# Fitting a minibinder helix against SixA

The starting design was a 63-residue minibinder that laid its first helix across a loop-rich surface of the phosphohistidine phosphatase SixA, from an unclassified Elusimicrobiota bacterium. All structures and outcomes here reflect a computer model's picture of the interface, with no bench measurement behind them.

Target sequence: MPGVKLYVLRHGKSPSSAEARVTSDFDRPLAAEGRDAVRKAASFLAAKGARPALILASPLVRAQQTAVEAAGRLVPKPAVRTYPPLENQMSGMDLFRHLSEEELPPEVILVGHQPQLGDLASYLTGKYFSLKPGGLIAVQTDGKGKAELLWSANPSDYPA

Starting binder: MKIPPDITPEDLIDYAKYYRGLAVSATSKEDKEKYKKLFELFFKEYKKVTGDNSGEKIMYKLL

The binder's D6, in a loop ahead of the helix, formed a salt bridge with the target's K132. Along the helix, E10 rested against the target's S16 and R28, while D11, D14 and K17 paired with its R10, R62 and D25, respectively. Farther on, binder residues Y15, Y18 and L22 met the target's N88 to S91 loop and its Q114 to D119 stretch.

Each trial was built on, and compared with, the best design so far, called the template.

## The S91 loop and the P115 patch

With L to Q at position 22, the first trial, the binder was expected to bind about as tightly. L22 had leaned on the target's M90 and S91. Glutamine kept S91 and exchanged the M90 contact for a hydrogen bond to the Q89 backbone, apparently an even trade. The template stayed as it was.

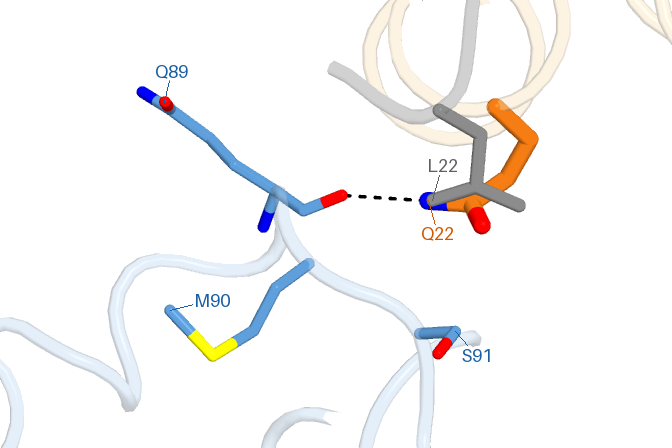
L to Q at position 22 beside target Q89, M90 and S91, with the old side chain gray, the new one orange and target residues blue. The close-ups each come from a single predicted structure, whose polar contacts are dashed; the discussion ignores those that don't recur across predictions.

Modelling Y to K at position 18 suggested far poorer binding. The tyrosine had nestled among the target's N88, M90, S91, P115 and Q116 and hydrogen-bonded to D119. With lysine, the binder could not be placed reliably. A flexible, charged chain probably could not replace the broad ring, even with an acid nearby.

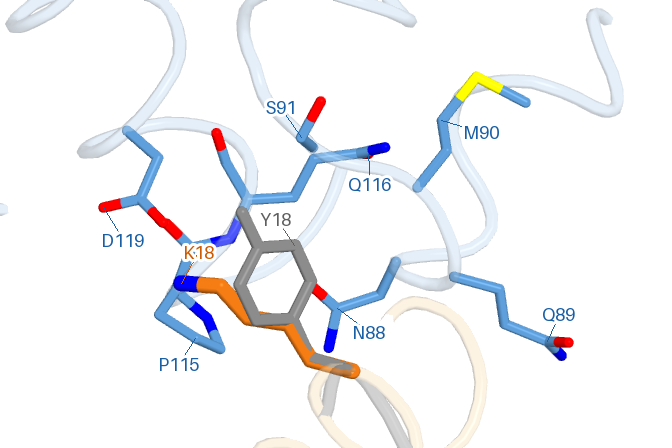
Y to K at position 18, overlaid on the template's pose, with target N88 to S91, P115, Q116 and D119.

The next mutation, Y to E at position 15, greatly weakened the predicted interaction. Y15 had lain against the target's Q114 and P115, and the variant found no convincing placement. Aromatic rings stack well on proline, whereas a carboxylate is costly to shield from water, which may explain the loss.

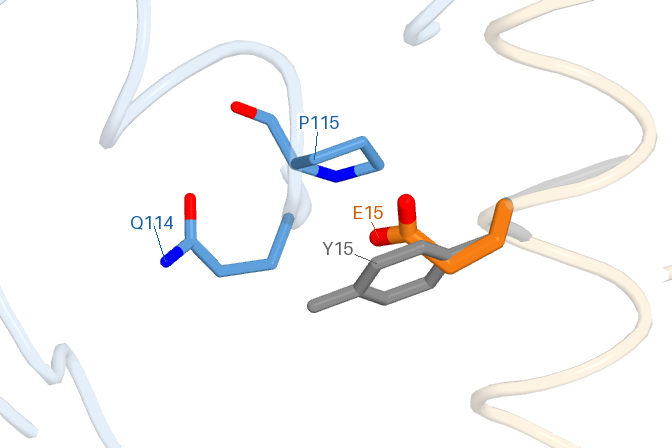
Y to E at position 15, overlaid on the template's pose, with target Q114 and P115.

## The charged patch around D25

Relative to the template, K to E at position 17 weakened the modelled association. The salt bridge to the target's D25 vanished, and glutamate found no lasting partner. The binder's Y18 also lost some packing. Putting an acid near an acid was the likely problem.

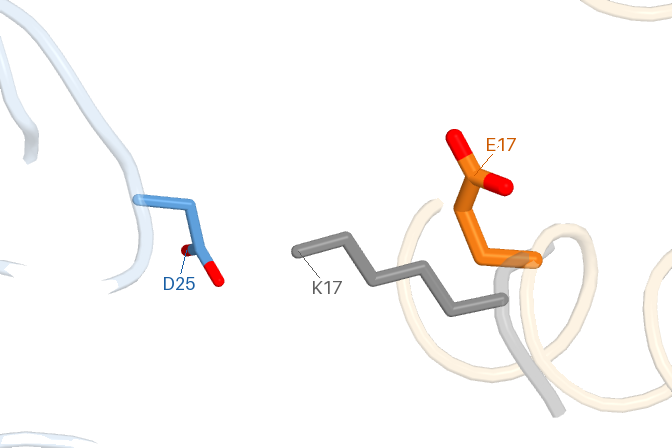
K to E at position 17 with target D25.

Changing D to Y at position 14 gave a predicted loss of affinity. Although D14 had sat awkwardly close to the target's D25, it had also paired with R62. Tyrosine touched the target's N88 and H113 instead, the binder moved, and K17 lost its salt bridge. Relieving the repulsion apparently did not repay the lost pairing and added bulk.

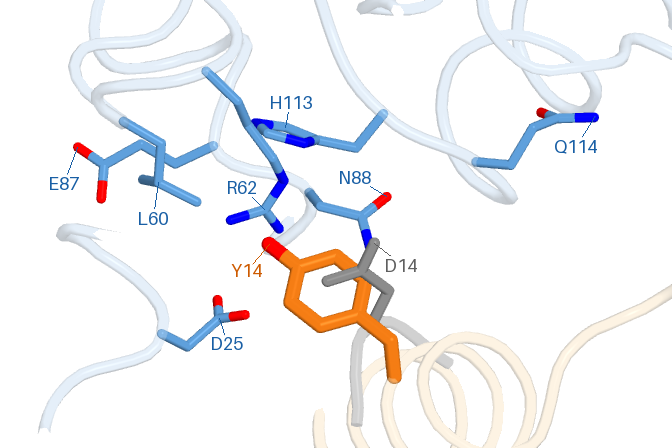
D to Y at position 14 with target D25, R62, N88 and H113.

With I to V at position 13 and K to Q at position 17, binding was expected to stay about the same. Either residue at 13 only grazed the target's D25. Q17 hydrogen-bonded to D25 and, through its backbone, to Q89, suggesting that a neutral donor could stand in for the positive charge. Neither mutation was kept from this trial.

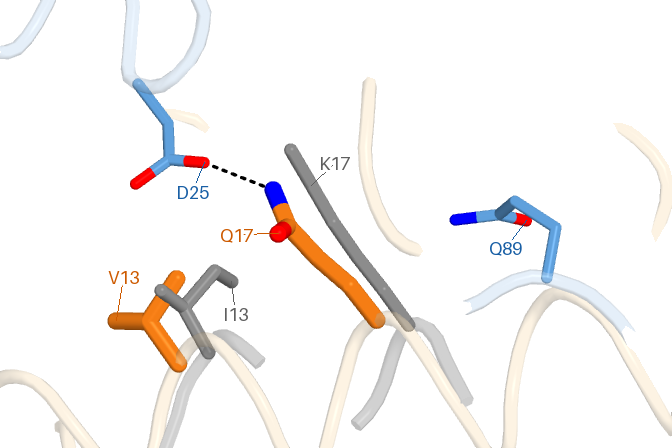
K to Q at position 17 and I to V at position 13, with target D25 and Q89.

## Along the helix and its leading loop

Evaluating L to M at position 22 suggested essentially unchanged binding. Methionine covered the target's M90 and S91 as leucine had, so one greasy side chain seemed as good as the other. Leucine stayed.

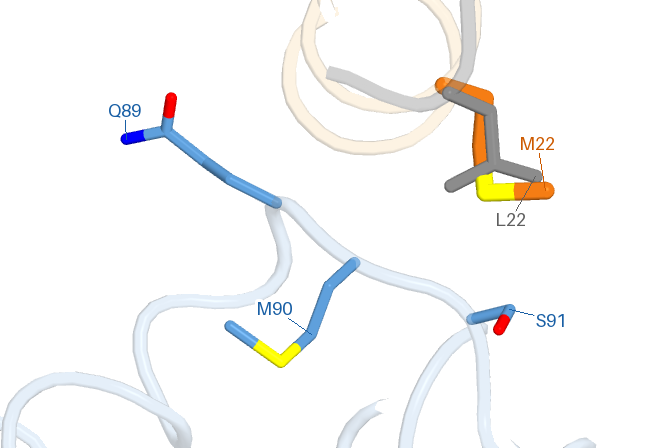
L to M at position 22 with target Q89, M90 and S91.

Together, D to A at position 6 and Y to Q at position 18 sharply weakened the predicted interaction. The pair removed both the acid facing the target's K132 and the central ring, and no dependable arrangement emerged. The earlier lysine result made position 18 the stronger suspect, but D6 was never changed alone.

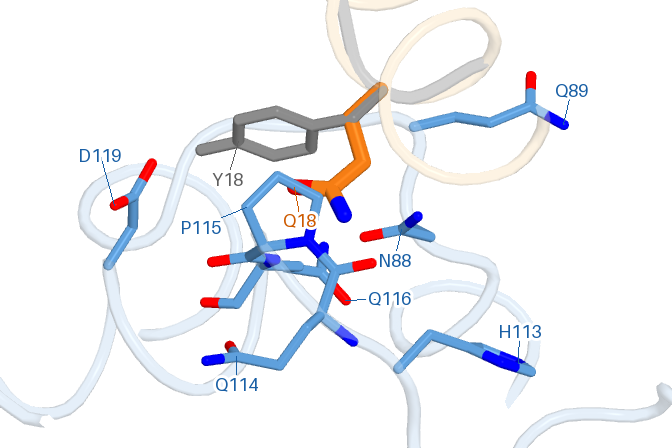
Y to Q at position 18, overlaid on the template's pose, with target N88, Q89, H113 to Q116 and D119.

## Around P115 and D119

Compared with the template, I to V at position 13 with Y to F at position 19 strengthened the modelled association. Y19 had made no persistent contact, but F19 settled against the target's P115, a natural partner for a nonpolar ring. V13 sat clear of the target, and the binder's K17 lost its bridge to D25. The new ring contact was a plausible cause, though neither mutation was tested alone. Both went into the new template.

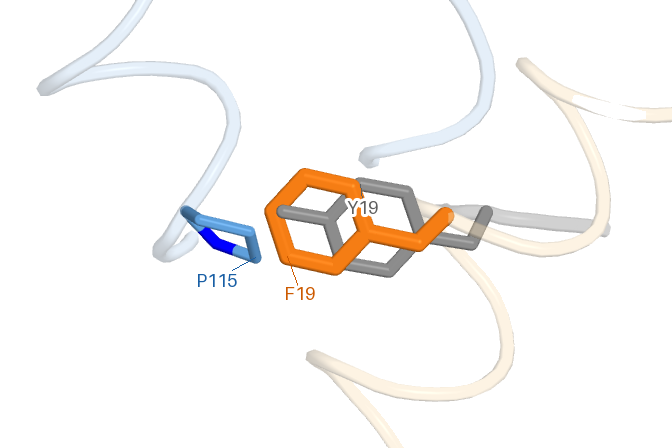
Y to F at position 19 with target P115.

Replacing F with K at position 19 brought a predicted drop in affinity. Lysine lost touch with the target's P115, and new hydrogen bonds from the binder's Y18 and R20 did not compensate. This supported the idea that the phenylalanine contact was useful.

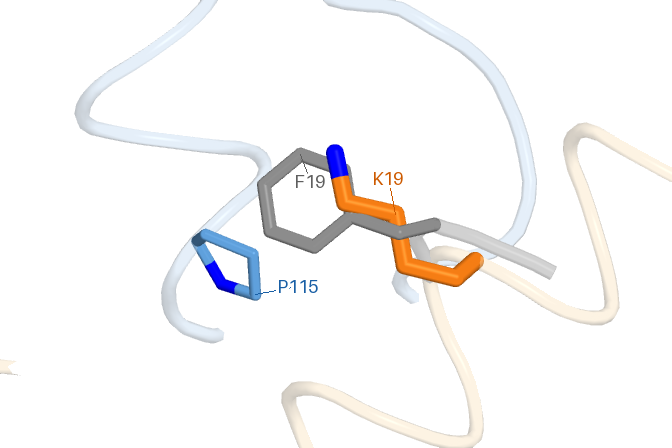
F to K at position 19 with target P115.

With D to E at position 11 and Y to A at position 18, the binder was expected to bind far less tightly. Its position on the target became uncertain. Alanine removed the ring and its hydrogen bond to the target's D119, while glutamate lengthened the acid that had paired with R10. The missing ring probably mattered more, but the effects could not be separated.

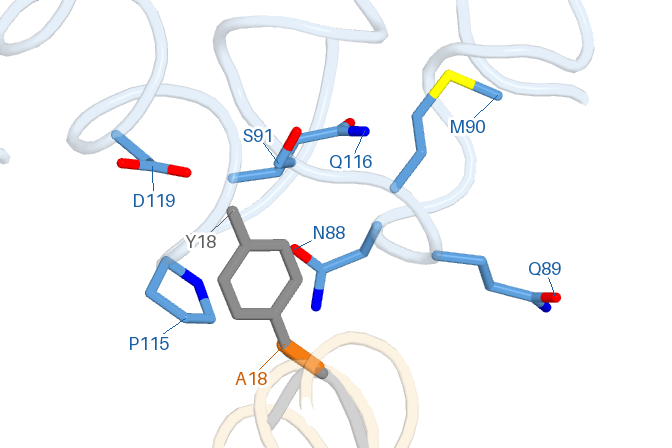
Y to A at position 18, overlaid on the template's pose, with target N88 to S91, P115, Q116 and D119.

Modelling Y to H at position 15 pointed to much poorer binding. Histidine still touched the target's P115 but left Q114 and hydrogen-bonded to Y128. The binder shifted, bringing its N-terminus against the target's Y128 and F129 and pulling E10 off S16 and R28. A smaller, more polar ring seemed unable to hold the original seating.

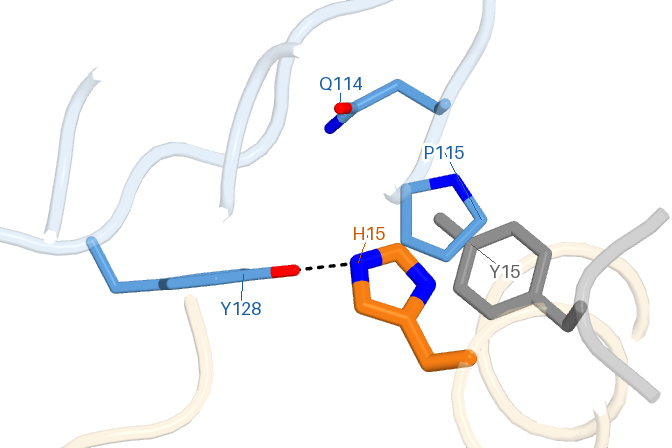
Y to H at position 15 with target Q114, P115 and Y128.

Combining D to T at position 11 with Y to F at position 18 severely weakened the predicted interaction. No trustworthy placement was found. The charge facing the target's R10 and the hydroxyl facing D119 had both gone, and either loss could have been responsible.

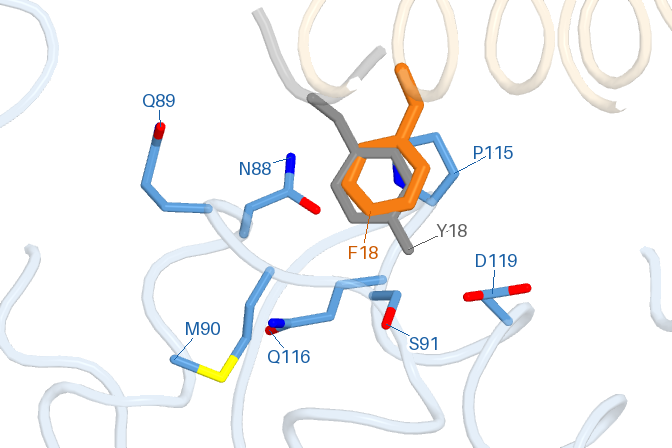
Y to F at position 18 with target N88 to S91, P115, Q116 and D119.

## From R28 to the S91 loop

Against the current template, L to Q at position 22 strengthened the modelled association. As before, glutamine hydrogen-bonded to the target's Q89 backbone and touched S91, and the binder's Y18 gained contact with Q89. An amide suits an exposed backbone, but these contacts did not explain why a previously neutral mutation now helped. The background, now with V13 and F19, seemed to matter. Q22 joined the template.

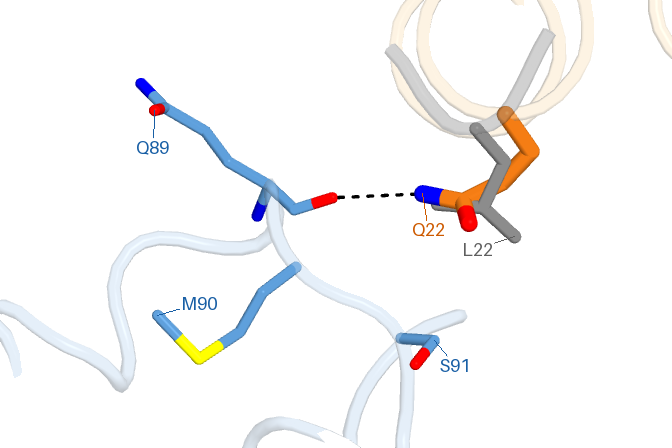
L to Q at position 22 with target Q89, M90 and S91.

Pairing E to D at position 10 with Q to N at position 22 gave a large predicted affinity loss. D10 gained a salt bridge to the target's R28, while the shorter N22 bonded to the backbone of S91 instead of Q89. The binder's Y18 lost a hydrogen bond to the M90 backbone, yet D6 and K17 regained their salt bridges. The contacts did not account for so large a drop.

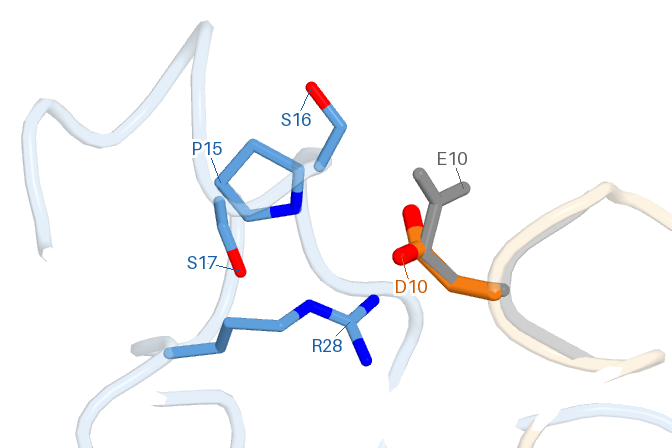
E to D at position 10 with target P15, S16, S17 and R28.

With E to D at position 10 and Y to F at position 15, the binder was expected to bind less tightly. F15 kept tyrosine's contacts with the target's Q114 and P115. D10 stayed against R28 but left S16 and came near the like-charged D25. The shorter acid may have been at fault, although the missing hydroxyl could not be excluded.

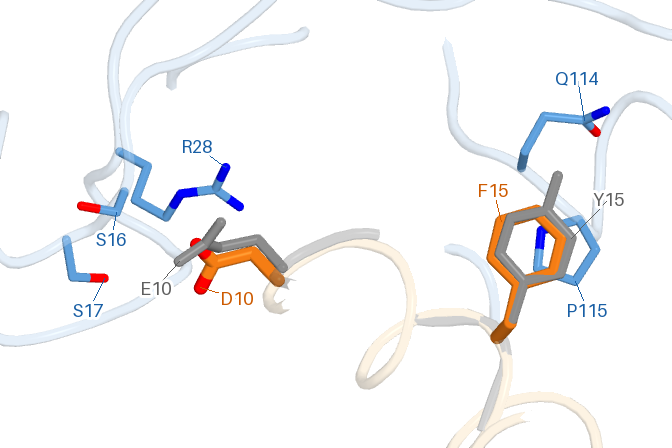
E to D at position 10 and Y to F at position 15, with target S16, R28, Q114 and P115.

Assessing Y to F at position 15 with F to L at position 19 suggested far poorer binding. Both original rings had touched the target's P115, and the variant had no well-defined docking position. Since F15 had kept its contacts in the previous trial, losing the ring at 19 may have contributed, alone or in combination.

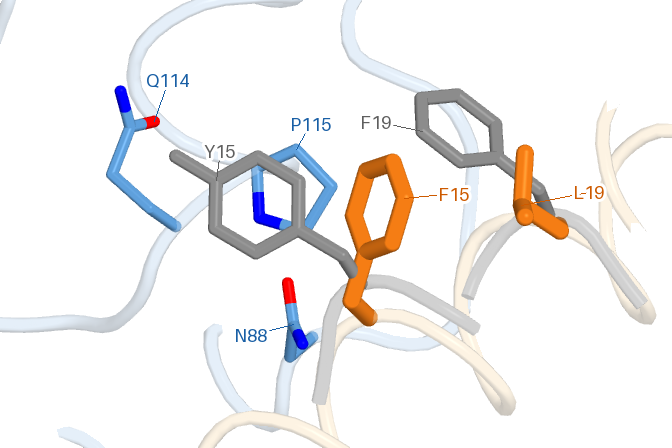
Y to F at position 15 and F to L at position 19, overlaid on the template's pose, with target N88, Q114 and P115.

The combination of E to K at position 10 and Q to F at position 22 greatly weakened the predicted interaction. K10 let go of the target's S16 and R28, and F22 lay across Q89 to S91 without the amide's hydrogen bond. The binder moved, breaking the salt bridges from D11 and D14. Repulsion from R28 was plausible, but so was crowding by the new ring.

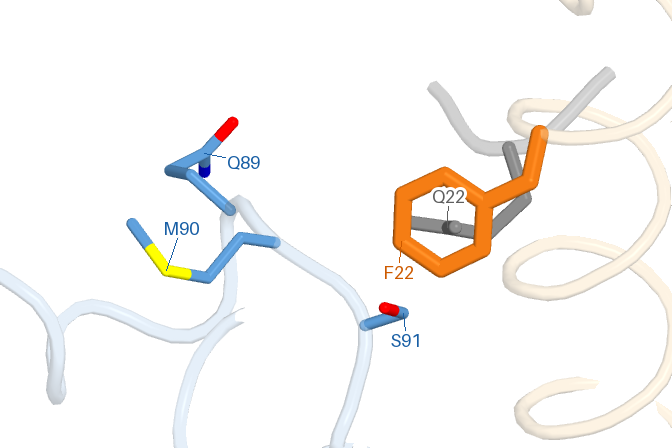
Q to F at position 22 with target Q89, M90 and S91.

Relative to the template, E to G at position 10 with Y to F at position 18 greatly weakened the modelled association. Glycine, a poor helix former, offered only a backbone hydrogen bond to the target's R28. F18 filled much the same space as tyrosine but lacked its hydrogen bonds to D119 and the M90 backbone. Either change could have been costly.

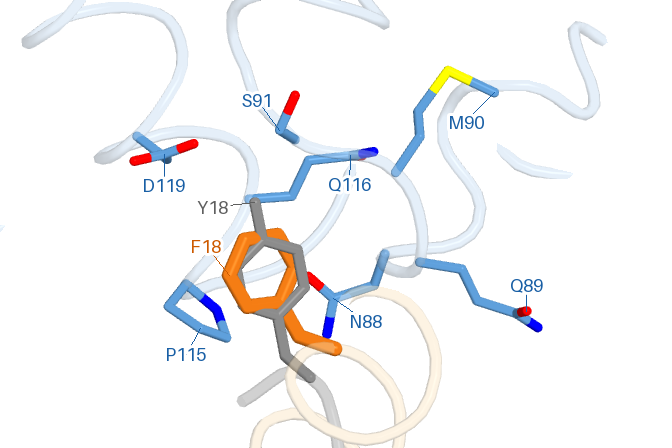
Y to F at position 18 with target N88 to S91, P115, Q116 and D119.

## What the SixA surface favored

The best design carried I to V at position 13, Y to F at position 19 and L to Q at position 22. It had a confidently modelled interface and was predicted to bind far better than the start.

Final binder: MKIPPDITPEDLVDYAKYFRGQAVSATSKEDKEKYKKLFELFFKEYKKVTGDNSGEKIMYKLL

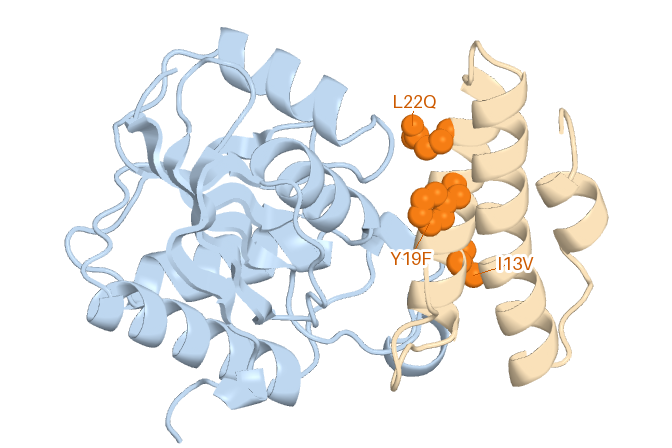
The final complex, with the target pale blue, the binder pale orange and the side chains that differ from the start as orange spheres.

The predictions favored a cluster of binder rings around the target's P115: tyrosine at 15, tyrosine at 18 with its hydroxyl reaching D119, and phenylalanine at 19. Every variant that replaced Y18 fared far worse, though only lysine was tried alone. At binder position 22, glutamine reaching the target's Q89 backbone was preferred once V13 and F19 were present.

They also favored binder acids facing the target's arginines, with E10 by R28, D11 by R10 and D14 by R62. The evidence for positions 10 and 11 came only from paired mutations. The binder's salt bridges to K132 and D25 were absent from the final model and appeared dispensable.

The changes to avoid, by these predictions, were charged residues in the ring cluster, histidine at 15, a bulky ring in place of D14, and an acid at 17 facing the target's D25.